The target was phosphoglycerate mutase.

Target sequence: MEGNVLKGSLWYGKTGVLMKELILVRHGESEYMVSGLTGGWTDLPLTELGKKQAVYTGQSLQYLRDSPFLFYSSDLVRAQQTADIVGRALDKEPVLVEELRELNNGIARDLTLEEAQKIRYPVTDSVMDWVPYPEAESWRMLHDRVVSFMNRVQPHGDTALLVTHSMVIISIIHWWLEFSEDIIVRVSYDIDPCSITRLTINQWNEKTISKLNDTAHLLSLKKKK

Starting binder sequence: GVEEAREIYAEADNPEDLTQLGLDELLTRAIASGDRTVAGKNQTLADTFDDFEEAAESDEQRDAFFAVKPRVRFAKQMVFFQ

All structures and outcomes here were computed by structure prediction, and none was measured in an experiment.

Following Glu16Leu in the binder's second helix, the target was predicted to be bound better than by the starting design. Neither side chain made a steady contact with the target, so the contacts did not explain the gain. This mutant became the incumbent, the best design so far and the basis for further substitutions.

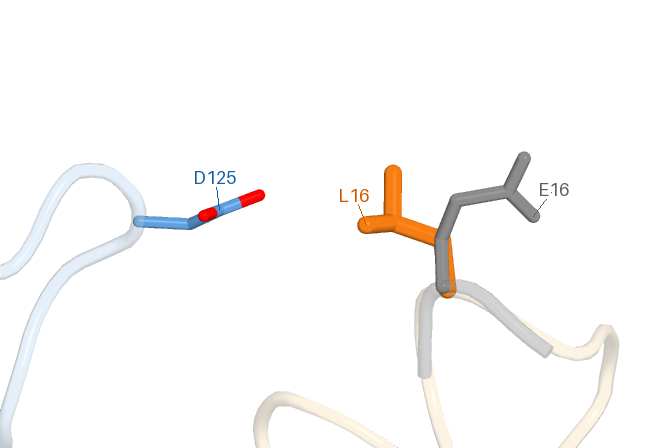
Glu16Leu with the target's Asp125, showing the old side chain in gray, the new one in orange and the target in blue. Only one of the repeated predictions is pictured each time, with dashes for its possible hydrogen bonds; the text goes by what most predictions agree on, which may be fewer bonds.

With Leu23Pro, Arg71Glu and Phe81Ile engineered into the binder, the target was expected to find it a far looser partner than the incumbent. Leu23 had rested against the target's Val123, Arg71 had grazed its Asp125 and Val127, and Phe81 had lain against its Gly39, Gly40, Glu102, Leu103 and Asn105. The mutant could not be placed reliably. A proline within a helix, a carboxylate near an aspartate and the loss of an aromatic ring were all plausible, inseparable causes.

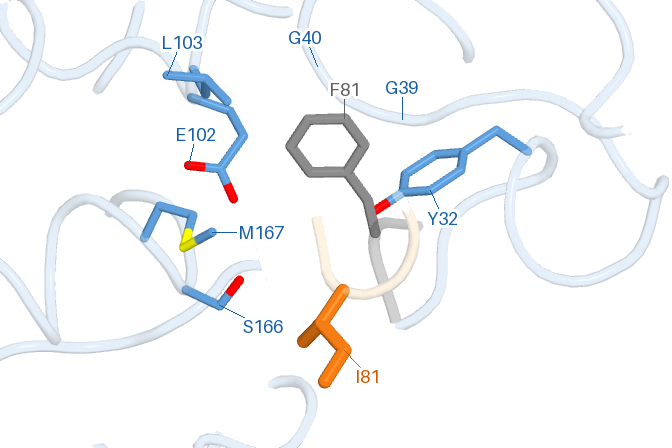
Phe81Ile with target residues including Gly39, Gly40, Glu102 and Leu103.

Met78Gln probably left the binder holding the target far less tightly. In the fourth helix, Met78 had nestled among the target's Leu103, Trp130, Pro132, Ser138 and Trp139, whereas the mutant had no dependable binding mode. Glutamine is similar in length, but its polar amide was presumably costly to bury in this largely hydrophobic pocket.

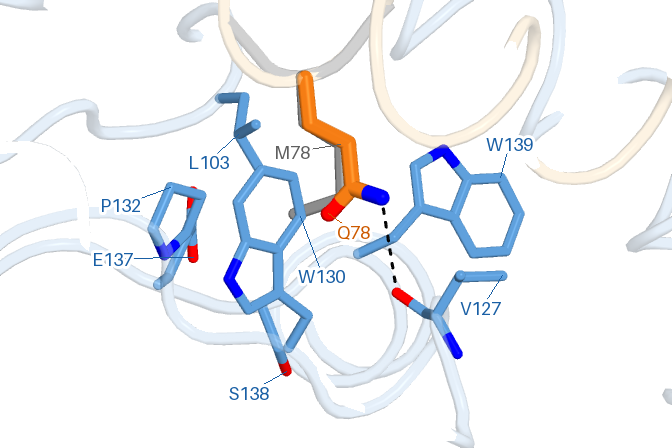
Met78Gln with target residues including Leu103, Trp130, Pro132 and Trp139.

Met78Phe strongly disfavored predicted binding. The same pocket contacts gave way to an uncertain placement, although the side chain remained nonpolar. Shape evidently mattered too: a rigid ring may not fit where flexible methionine did.

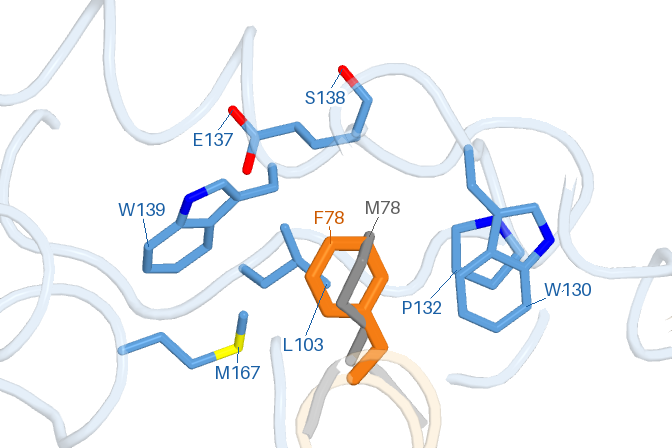
Met78Phe with target residues including Leu103, Trp130, Trp139 and Met167.

After Val79Tyr, the target was predicted to be bound worse than by the incumbent. Val79 had sat against the target's Trp130, Pro132 and Tyr133, and no trustworthy complex emerged with tyrosine. The larger ring may have crowded a surface suited to a compact hydrophobic group.

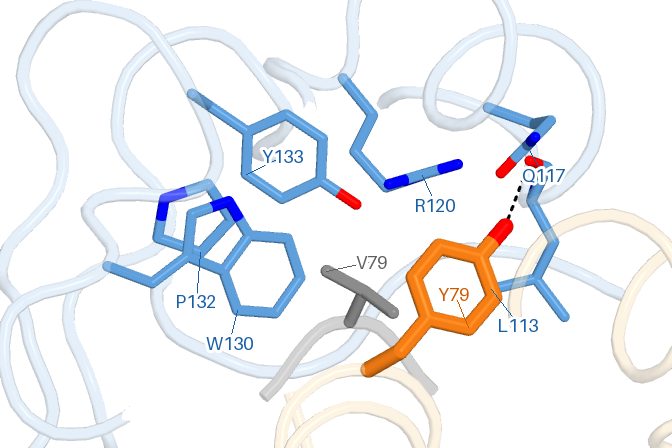
Val79Tyr with target residues including Trp130, Pro132 and Tyr133.

Given Leu23Thr, the binder was expected to be an essentially unchanged partner. Threonine kept leucine's contact with the target's Val123, suggesting that a smaller side chain sufficed. The binder's Asp24 lost its salt bridge to the target's Arg120, perhaps offset as binder residues Thr28 and Ile31 met target residues Gln117 and Leu113, and the binder's Arg71 hydrogen-bonded to the target backbone at Thr124. The substitution was not carried forward.

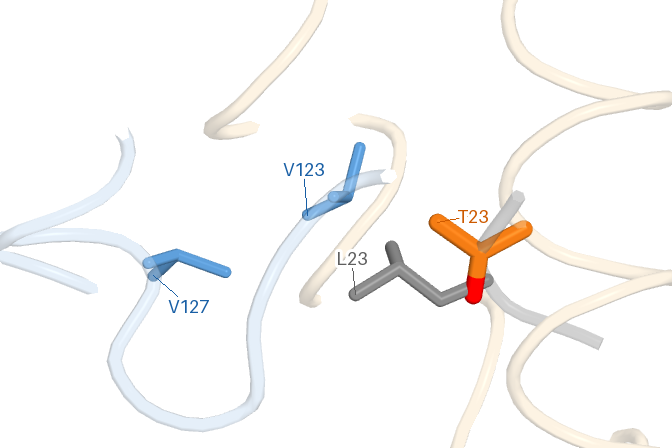
Leu23Thr with the target's Val123 and Val127.

Together, Thr37His, Arg73Leu and Met78Ile probably left binding about as tight as before. Position 37 made no steady contact in either form, and Leu73 gave up arginine's faint touch on the target's Ser188 and Asp190. Ile78 retained the target's Trp130 and Trp139 and added Val127, but lost Leu103, Pro132 and Ser138. The binder's tail also let go of the target's Asn105 and Arg26. At least in this company, the pocket appeared to accept another aliphatic side chain. The incumbent remained.

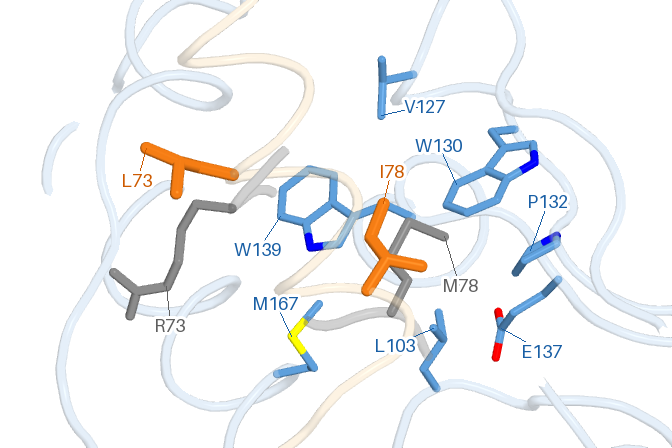
Met78Ile and Arg73Leu with target residues including Val127, Trp130 and Trp139.

Ala75Lys weighed heavily against binding in the prediction. Alanine's methyl group had fitted against the target's Val123 and Trp130, but the mutant found no convincing position. A long, charged side chain probably had neither room nor a polar partner there.

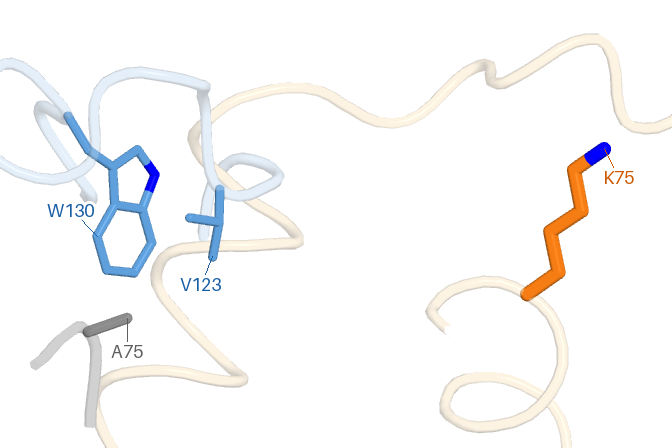
Ala75Lys, laid onto the earlier design's pose, with the target's Val123 and Trp130.

Following Asp24Pro, Arg71Gln and Phe74Asn, the target was predicted to be bound far more weakly. Asp24 had formed a salt bridge with the target's Arg120, touched Pro122 and hydrogen-bonded to the Val123 backbone. Phe74 had covered the target's Val127, Met128, Trp139, Ile184 and Val185, while Arg71 had made only glancing contact. The mutant's placement was unresolved. Either proline in the helix or asparagine on the hydrophobic patch could have been responsible, but no substitution was isolated.

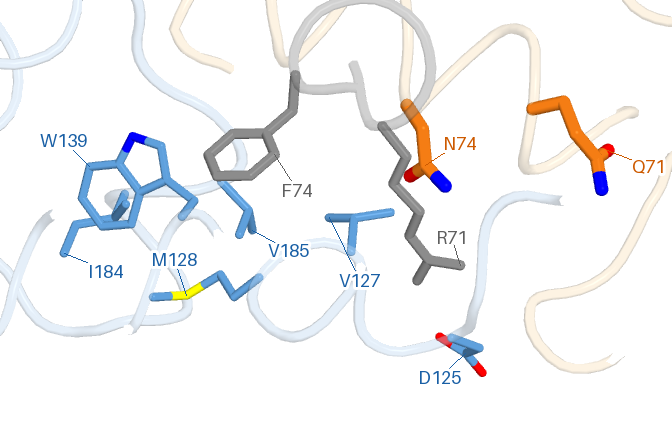
Phe74Asn and Arg71Gln, laid onto the earlier design's pose, with target residues including Asp125, Val127, Trp139 and Ile184.

Carrying Thr37Leu, Met78Trp and Phe81Ser, the binder was expected to be a much looser partner. Thr37 had lacked a steady contact, but Met78 had filled its pocket and Phe81 had lain by the target's Gly39 and Gly40. No reliable complex was obtained. An oversized tryptophan would be consistent with the Met78Phe result, although removing the ring at 81 may also have contributed.

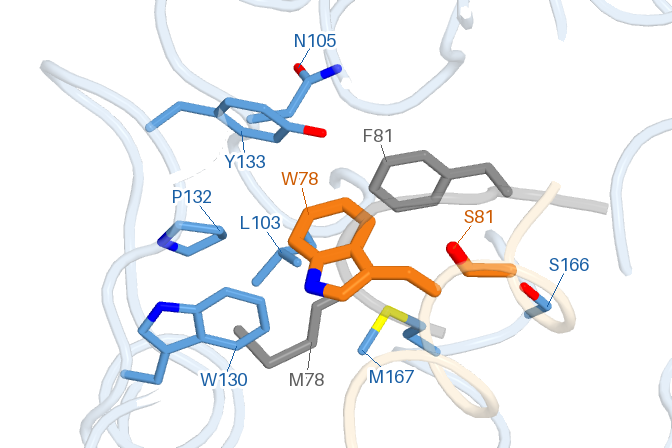
Met78Trp and Phe81Ser with target residues including Leu103, Asn105, Trp130 and Pro132.

Gln20Met, Leu27Arg and Phe74Trp probably left the binder gripping the target far less tightly. Gln20 had only brushed the target's Asp125, Leu27 had leaned on its Arg120 and Trp130, and Phe74 had occupied the hydrophobic patch. The mutant's orientation was uncertain. Arginine beside the target's Arg120 might have been repelled, and tryptophan might have been too bulky, but their effects could not be separated.

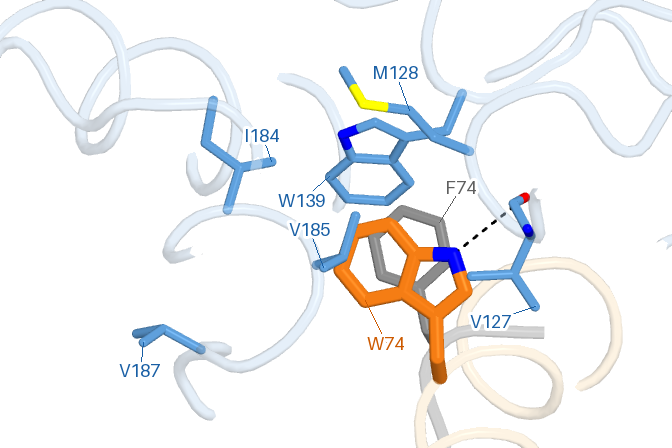
Phe74Trp with target residues including Val127, Met128, Trp139 and Ile184.

Ala75Gly sharply disfavored computed binding. It removed the methyl group that had met the target's Val123 and Trp130, and no credible arrangement remained. Glycine also tends to destabilize helices. Together with Ala75Lys, this suggested a need for a small, nonpolar, helix-forming residue.

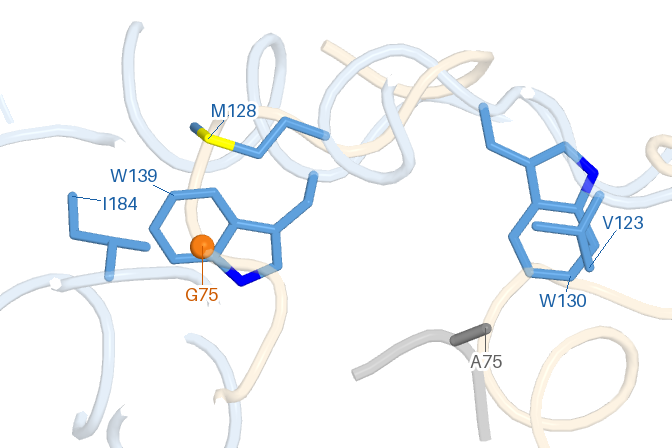
Ala75Gly, laid onto the earlier design's pose, with target residues including Val123 and Trp130.

With Gln82Thr, the target was predicted to be bound about as well as by the incumbent. Both versions of the binder's terminal residue hydrogen-bonded to the target's Arg26 through their backbone, which probably explained why the side chain mattered little. Glutamine was retained.

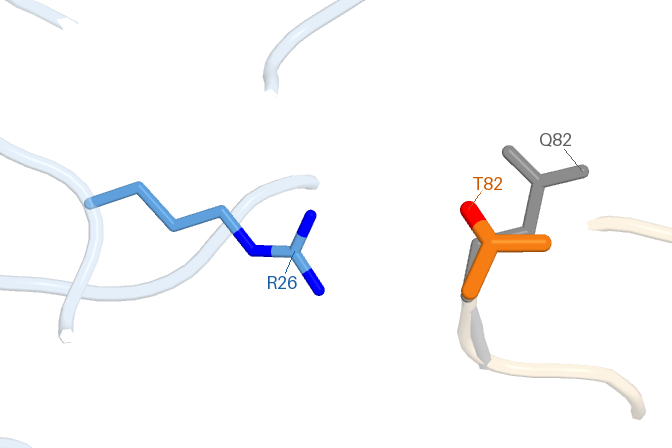
Gln82Thr with the target's Arg26.

Once Arg36Met, Thr37Leu and Gln77Leu were introduced, the target was expected to find the binder a far looser partner. From a binder loop, Arg36 had lain along the target's Tyr32 and Met33 and hydrogen-bonded to the Leu37 backbone. Gln77 had touched the target's Met167, while Thr37 had no steady partner. The mutant could not be positioned with confidence. Methionine cannot donate arginine's hydrogen bond, a possible cause that was not tested alone.

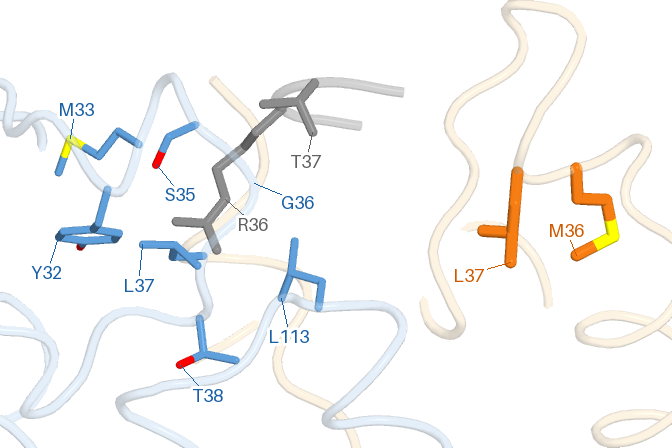
Arg36Met and Thr37Leu, laid onto the earlier design's pose, with target residues including Tyr32, Met33 and Leu37.

Tyr9Phe, Val72Ala and Lys76Tyr together probably left the binder holding the target far more tightly. None of these positions contacted the target steadily before or after, but the binder shifted. Its Leu16 now met the target's Thr124, Gln20 met Pro122, and Leu23 moved from Val123 to Arg120. The binder's Asp24 lost its contacts with the target's Pro122 and Val123. The substitutions may have acted indirectly, by altering how the binder's helices sat together, and none could be credited alone. This mutant became the incumbent.

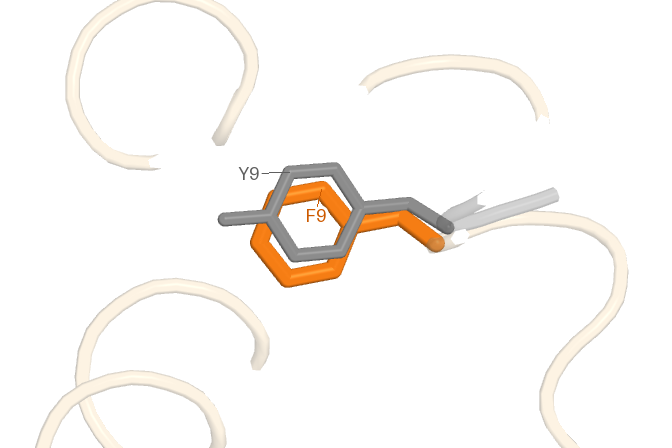
Tyr9Phe, with the old binder laid onto the new pose and no target residue close enough to be drawn.

The best design overall thus combined Tyr9Phe, Glu16Leu, Val72Ala and Lys76Tyr. It was predicted to bind far better than the starting design, with a confidently modelled interface.

Final binder sequence: GVEEAREIFAEADNPLDLTQLGLDELLTRAIASGDRTVAGKNQTLADTFDDFEEAAESDEQRDAFFAVKPRARFAYQMVFFQ

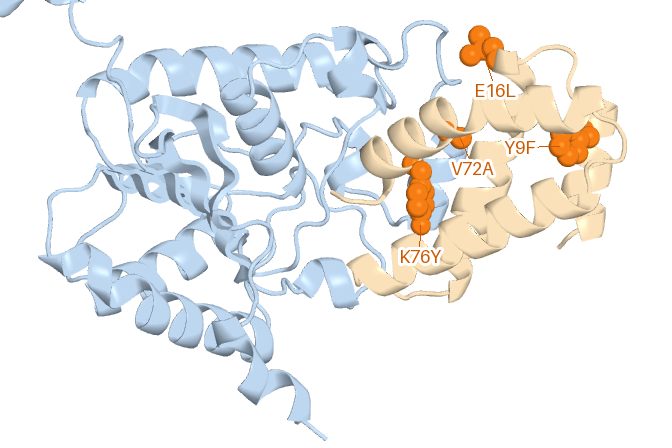
The whole final complex, with the target in pale blue, the binder in pale orange and side chains that differ from the start as orange spheres.

For this target, the predictions favored a closely fitted hydrophobic face on the binder's fourth helix, set against the target's surface around Trp130 and Trp139. Single substitutions supported alanine at binder position 75, methionine at 78 and compact valine at 79, while isoleucine at 78 was tolerated in combination. Support for Phe74, Leu27 and Phe81 was less direct, since they were changed only alongside other residues.

Around this core, the final model paired the binder's Asp24 with the target's Arg120 and the binder's Arg71 with the target's Asp125, while the binder's Arg36 hydrogen-bonded to the target backbone. Binder positions 23 and 82 accepted threonine in the earlier pose, and the gains came from positions that initially made no steady contact. The predictions argued against lysine or glycine at 75, glutamine or an aromatic ring at 78, tyrosine at 79 and, more tentatively, proline in the second helix.